The surface that this minibinder covered on malate dehydrogenase from Enterobacteriaceae was mostly helical. It consisted of a largely hydrophobic strip near the N-terminus and an adjoining patch from later in the chain, bordered by histidines and charged side chains. The 94-residue binder met it chiefly with helices 1 and 3.

Target sequence: MPTGHRFLATDLHKFVVSLFTHLGSTPGEATLVADHLIAANLAGHDSHGVGMIPSYVKSHAGGFLQLNRHATVTKDAGAVVTLDGNAGFGQVVAHEAMQLGIEKAKQHGMAAIALRNAHHVGRIGYWAEQCAAAGLISIHFGQRHRRPDGRPVPREGQPLRHQPAVRGVSPRGPSAAAAGLRHQRHRLW

Starting binder: MSKKEIKKKARQEIIESAERMVERLEDYKDNPDERVQYNRAMLRKWLEKVLKYAKGGKEEIDPEELVELGMGLAMFAKNLIESAIEADEREARK

Computed backbone of the complex, before any changes:
């Protein structure tokens, strides 16, 4: 018998991938979302795990989450890049932002990436782990809600010499519970 | 592949992964932890619901209905994994 619970976790992963594929996601998108959600549960962060699936389906039905969207570059200043997430899955567009940040950091010794208009990016530690797996140090910040009278100021990343600093931005999700947790409970947005 | 073919393949993969999860229930049958057995029983109930619906003869399945049923399955599969890990950790501390 394999140690731990790998067989059930593997079948659950395939099941979740197939749910999102049936909803209309490409297999690649469905895989990134399932990877992130199940990893969050296994890391003990159940609030960002598979229990998010109903909220994501509700957001999609309401038009706040668009399937099969990818990040697009809106400004490229070399080591500093701004991306539009196109209301896509945060798990997809934040992954793409991290990949670009890793590439830019390898080119320039550091990078700063701003991502806007992404649906909920999930567990922030997941993105730090992606950067760490590439041999890099990263700092992540979340943006607070846009106020009716102005724009919130994004928190800046702190670059380290010859290490990437990746700045993540998580726009307000559709959930009222997410709105109540933004600044004082601090999420890396 | 067309969107219709992708949805049909995804439906078959939902069935196959759920059927494998039915087999996985046997991996937990002798675990003495009460939460493990509760979650195992609930996962079995949700697996049966999903399989009945996914195999139920409709030519096309409403994605939203399938996701609602699938969420219950996914939650109890997760709960079973978590409760079993916790039970293993308690046993290891003995």

All structures and binding effects described here were computed, not measured. Each mutant was made from, and compared with, the incumbent: the best binder so far, initially the starting design.

## Mutant 1: G70W

G70W was predicted to destabilize the complex severely. In binder helix 3, G70 had only grazed target F15 and L19, and with tryptophan there the binder could not be placed reliably. The large indole probably needed more room than this close approach allowed.

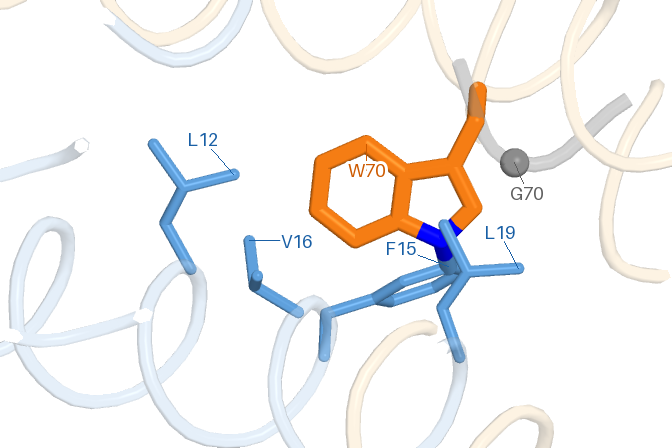
G70W near target L12, F15, V16 and L19, with the old side chain gray, the new one orange and target residues blue. These views use one predicted model apiece and draw its polar contacts as dashes; the text follows the consensus of the predictions, so the two can differ.

## Mutant 2: Y28S

The predicted effect of Y28S was neutral, so the incumbent stayed. The helix 1 tyrosine had rested against target H5 and L8 and hydrogen-bonded to H5, whereas serine made no lasting contact. Binder D88 also lost its hydrogen bond to that histidine, while binder D27 reached target G4, perhaps compensating.

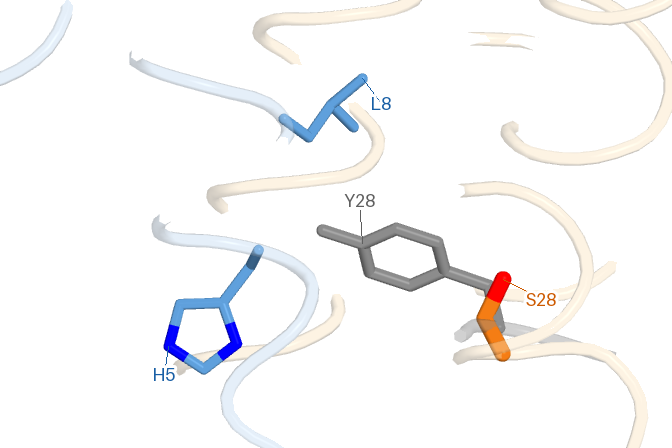
Y28S beside target H5 and L8.

## Mutant 3: G70K

G70K gave a far poorer predicted binder. The glycine's light contact with target F15 and L19 gave way to a complex with no dependable arrangement. Lysine presumably brought both excess length and a charge that would be costly to bury among hydrophobic residues.

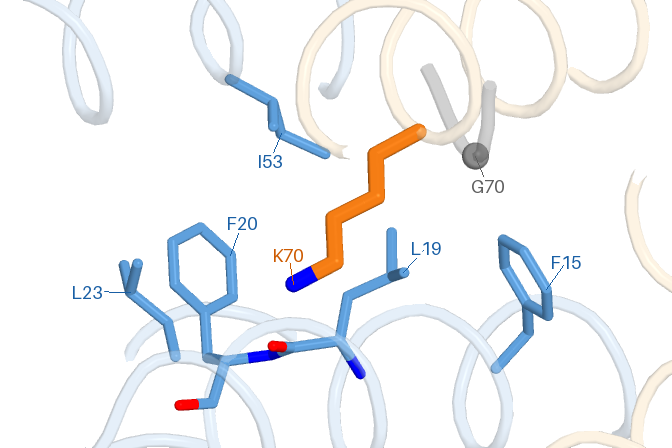
G70K laid onto the incumbent's pose, near target F15, L19, F20, L23 and I53.

## Mutant 4: I81N

I81N was predicted to impair binding greatly. Isoleucine in helix 3 had covered target L8 and A9; asparagine instead met target H5 and hydrogen-bonded to its backbone. Binder R24 and Y28 also lost contact with target L8. Neither the polar bond nor gains elsewhere on helix 3 seemed to repay the lost hydrophobic burial.

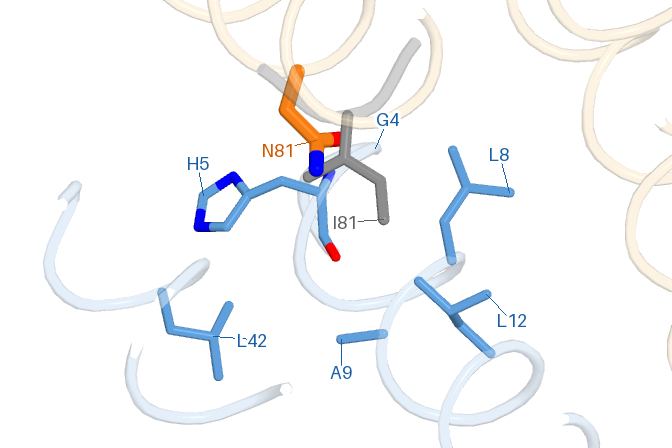
I81N among target H5, L8, A9, L12 and L42.

## Mutant 5: R24V

For R24V, the predicted effect was strongly negative. Both arginine and valine at this helix 1 position touched target F7 and L8, so the contacts did not explain the result. Valine's shorter reach and lower helix propensity may have contributed.

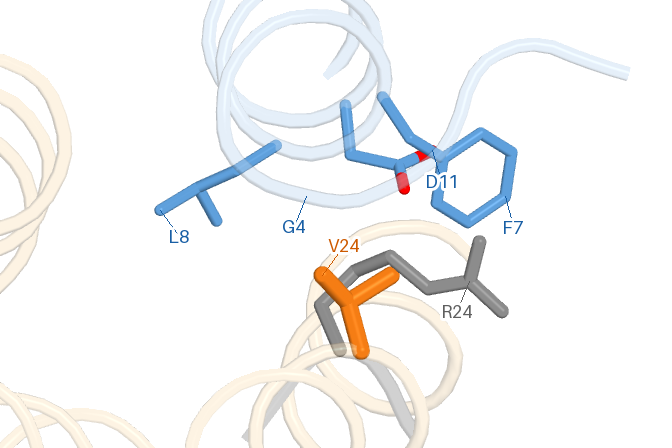
R24V beside target G4, F7, L8 and D11.

## Mutant 6: K78A

K78A was predicted to stabilize the complex and became the incumbent. Alanine in helix 3 kept the contact with target N41 but gave up lysine's salt bridge to target D46. Binder M71 and I81 gained contacts with target G51 and L42, respectively, while binder P63 left target L23. The smaller side chain may have let the helix settle better, outweighing an ion pair that carried its own desolvation cost.

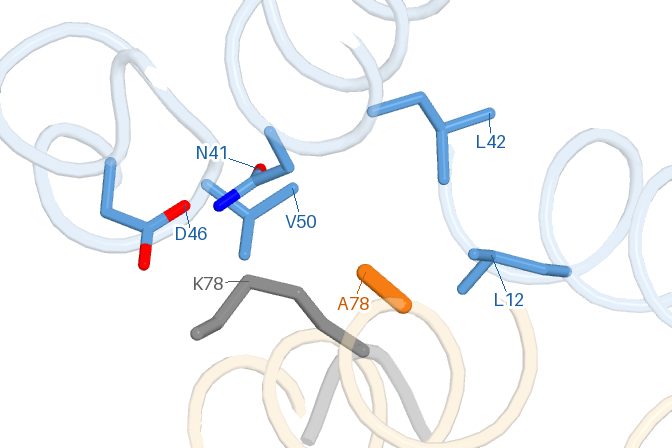
K78A near target N41, L42, D46 and V50.

## Mutant 7: A74G

A74G, made on the K78A background, was a poorer predicted binder. The alanine in helix 3 had rested on target V50, while glycine only brushed target L12 and V50. Removing the methyl group probably left a gap and may also have loosened the helix.

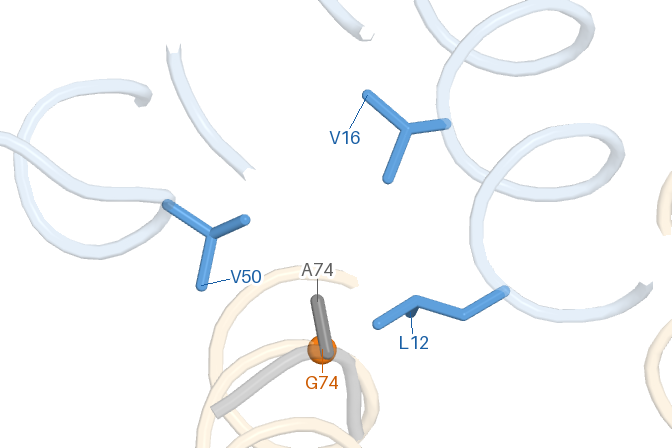
A74G facing target L12, V16 and V50.

## Mutant 8: G70Y

G70Y was predicted to impair binding. Tyrosine engaged target F15, S18 and L19 where glycine had made little contact, but binder K7, A10 and I14 lost their respective contacts with target H22, T21 and F15. The ring apparently fitted at the expense of helix 1. Although less damaging than tryptophan or lysine had been, it too suggested a shortage of space.

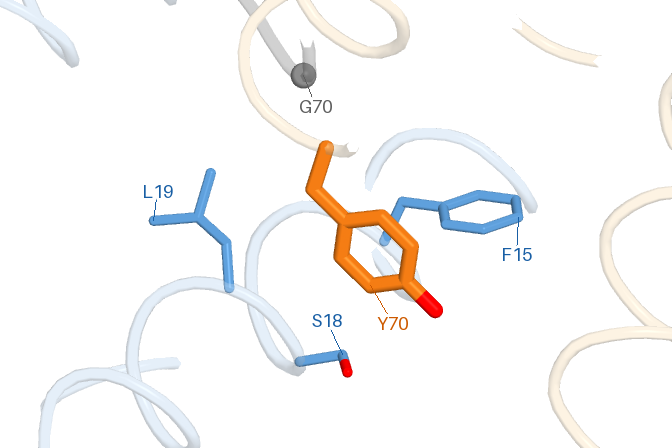
G70Y against target F15, S18 and L19.

## Mutant 9: V67W

V67W left predicted binding essentially unchanged and was not kept. Valine, early in helix 3, had touched target L23, I53 and V57; tryptophan retained these and added target L19 and F20. Any benefit of the broader hydrophobic contact may have been offset by the cost of accommodating the ring.

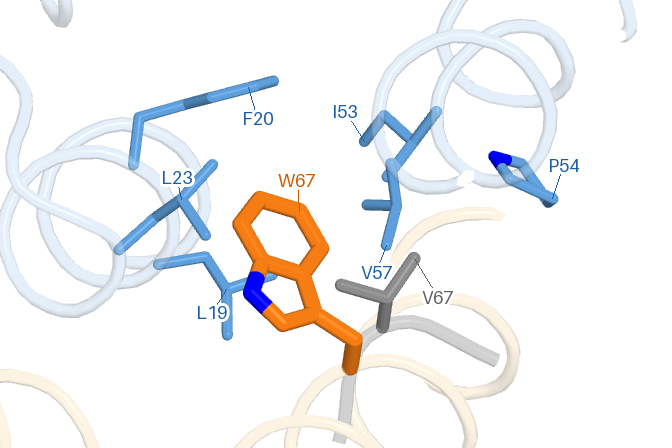
V67W among target L19, F20, L23, I53 and V57.

## Mutant 10: S17E

The predicted effect of S17E was negative. Glutamate in helix 1 preserved serine's contacts with target K14 and F15 and added hydrogen bonds to target S18 and the F15 backbone. Binder K7 and P63 gained interactions with target H22, while binder M71 lost target G51. Partly burying a carboxylate may have cost more than the new bonds returned.

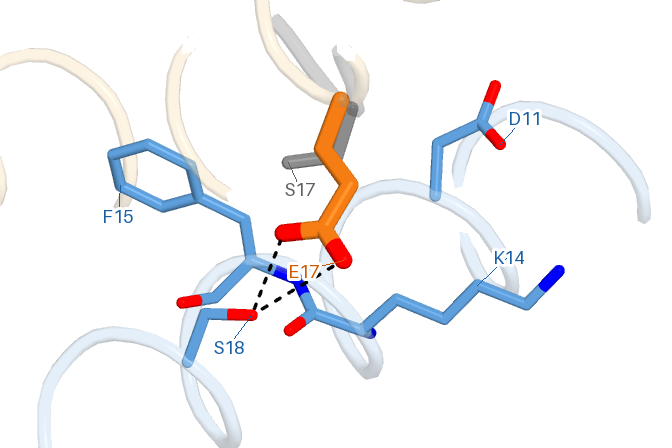
S17E beside target D11, K14, F15 and S18.

## Mutant 11: L73F

L73F was predicted to destabilize the complex markedly. Either side chain at this helix 3 position met target F15, and the only contact lost was between binder I81 and target L42. That hardly accounted for so large an effect, though the rigid ring may have fitted less well than leucine.

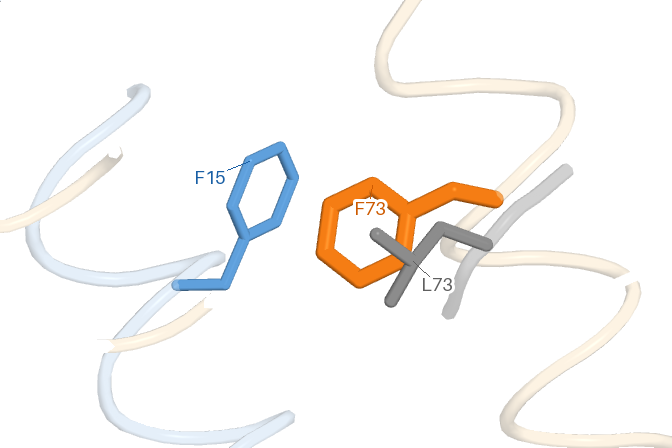
L73F next to target F15.

## Mutant 12: Y28L

Y28L was neither a better nor a poorer predicted binder, and tyrosine stayed. Leucine lost the hydrogen bond to target H5 and the contacts with target H5 and L8. New contacts from binder D27 to target G4 and binder A84 to target H5 possibly made up the difference.

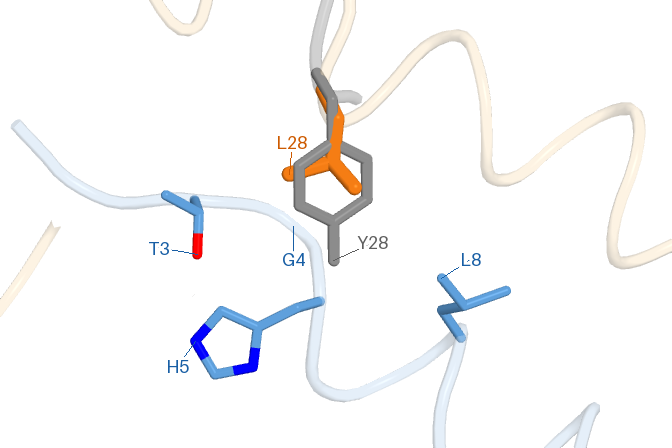
Y28L near target T3, G4, H5 and L8.

## Mutant 13: Y28T

Y28T was predicted to impair binding. Like leucine, threonine let go of target H5 and L8, with the same gains at binder D27 and A84. This time, however, binder M71 and I81 lost target G51 and L42, and binder D88 lost its hydrogen bond to target H5. The penalty may therefore have arisen along helix 3.

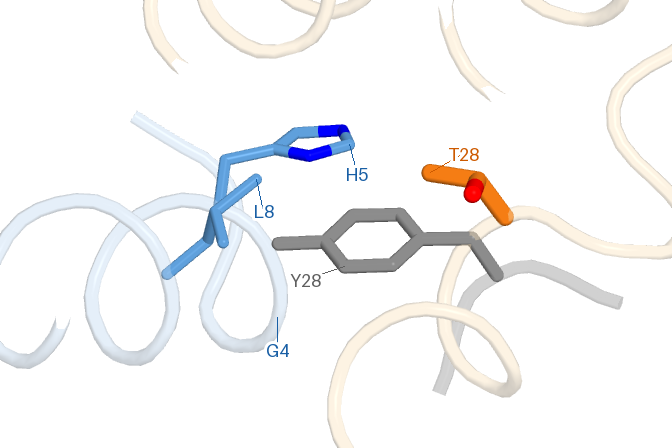
Y28T near target G4, H5 and L8.

## Mutant 14: Y28N

Y28N had a negative predicted effect. Asparagine kept none of tyrosine's contacts with target H5 and L8; binder D27 gained target G4, and binder M71 lost target G51. Since serine and leucine had been tolerated, losing the ring alone seemed an insufficient explanation. The change at binder M71, shared with Y28T, hinted at an indirect effect.

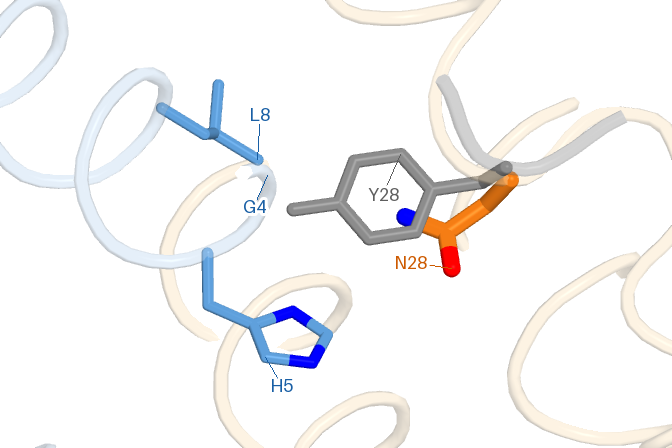
Y28N beside target G4, H5 and L8.

## Mutant 15: E82M

E82M was predicted to improve binding and joined K78A in the incumbent. The helix 3 glutamate had sat close to target D46, another negative charge, whereas methionine lay against target L42. Relief of repulsion and added hydrophobic contact probably both helped, though this mutation could not separate them.

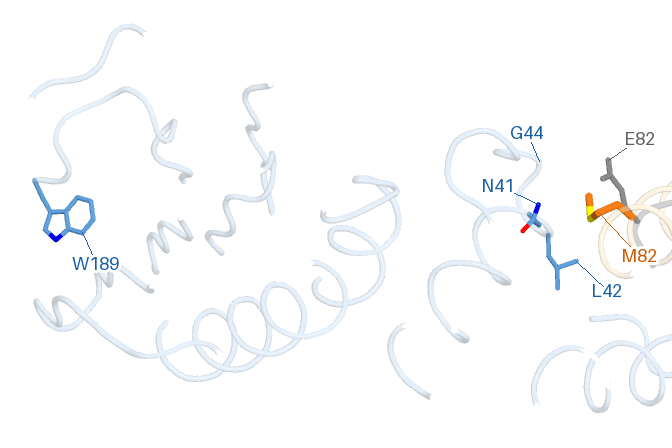
E82M near target N41, L42, G44 and W189.

## Mutant 16: V67A

V67A produced a better predicted binder and was carried forward. Alanine kept valine's contacts with target I53 and V57 and added target P54. In helix 1, binder K7 gained a hydrogen bond to the backbone of target H22, and binder I14 also reached that histidine. A small, helix-favoring residue may have allowed closer seating, which tryptophan's extra contacts had not matched.

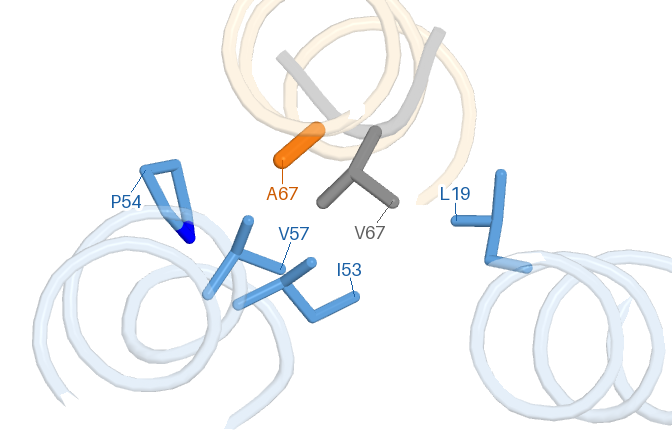
V67A facing target L19, I53, P54 and V57.

## What the predictions favored

The best design overall was V67A+K78A+E82M, a far better predicted binder than the start, with a confidently modelled interface.

Final binder: MSKKEIKKKARQEIIESAERMVERLEDYKDNPDERVQYNRAMLRKWLEKVLKYAKGGKEEIDPEELAELGMGLAMFAANLIMSAIEADEREARK

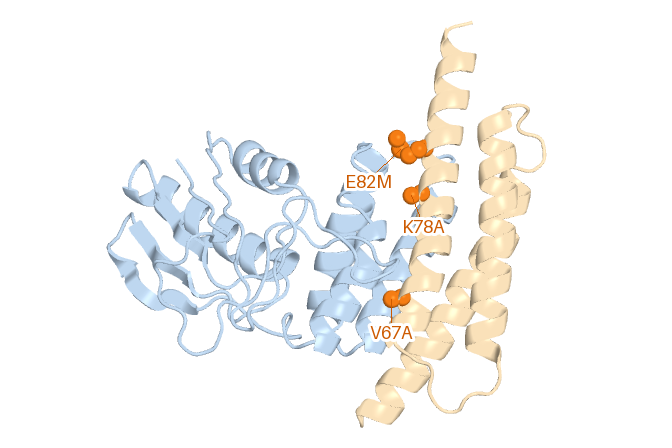
The whole final complex, with the target pale blue, the binder pale orange and side chains differing from the start as orange spheres.

The predictions favored hydrophobic cover for target L8, L12, F15 and L19, supplied by binder I14, M21, L66, L73, A77, L80 and I81. Of these, only positions 73 and 81 were tested, preferring leucine to phenylalanine and isoleucine to asparagine. Binder position 24 likewise favored long arginine over valine. Untested polar links ran from binder R20 to target D11 and from binder K7 to target H22. Binder Y28 could give way to serine or leucine, but threonine and asparagine carried a cost.

Along binder helix 3, the predictions favored small residues: glycine at 70 and alanine at 67, 74 and 78. At binder position 82, they preferred a nonpolar side chain against target L42 to an acid near target D46. They argued against bulk at binder position 70, glycine at 74 and glutamate at 17. On this surface, a close fit appeared to matter more than extra hydrogen bonds or salt bridges.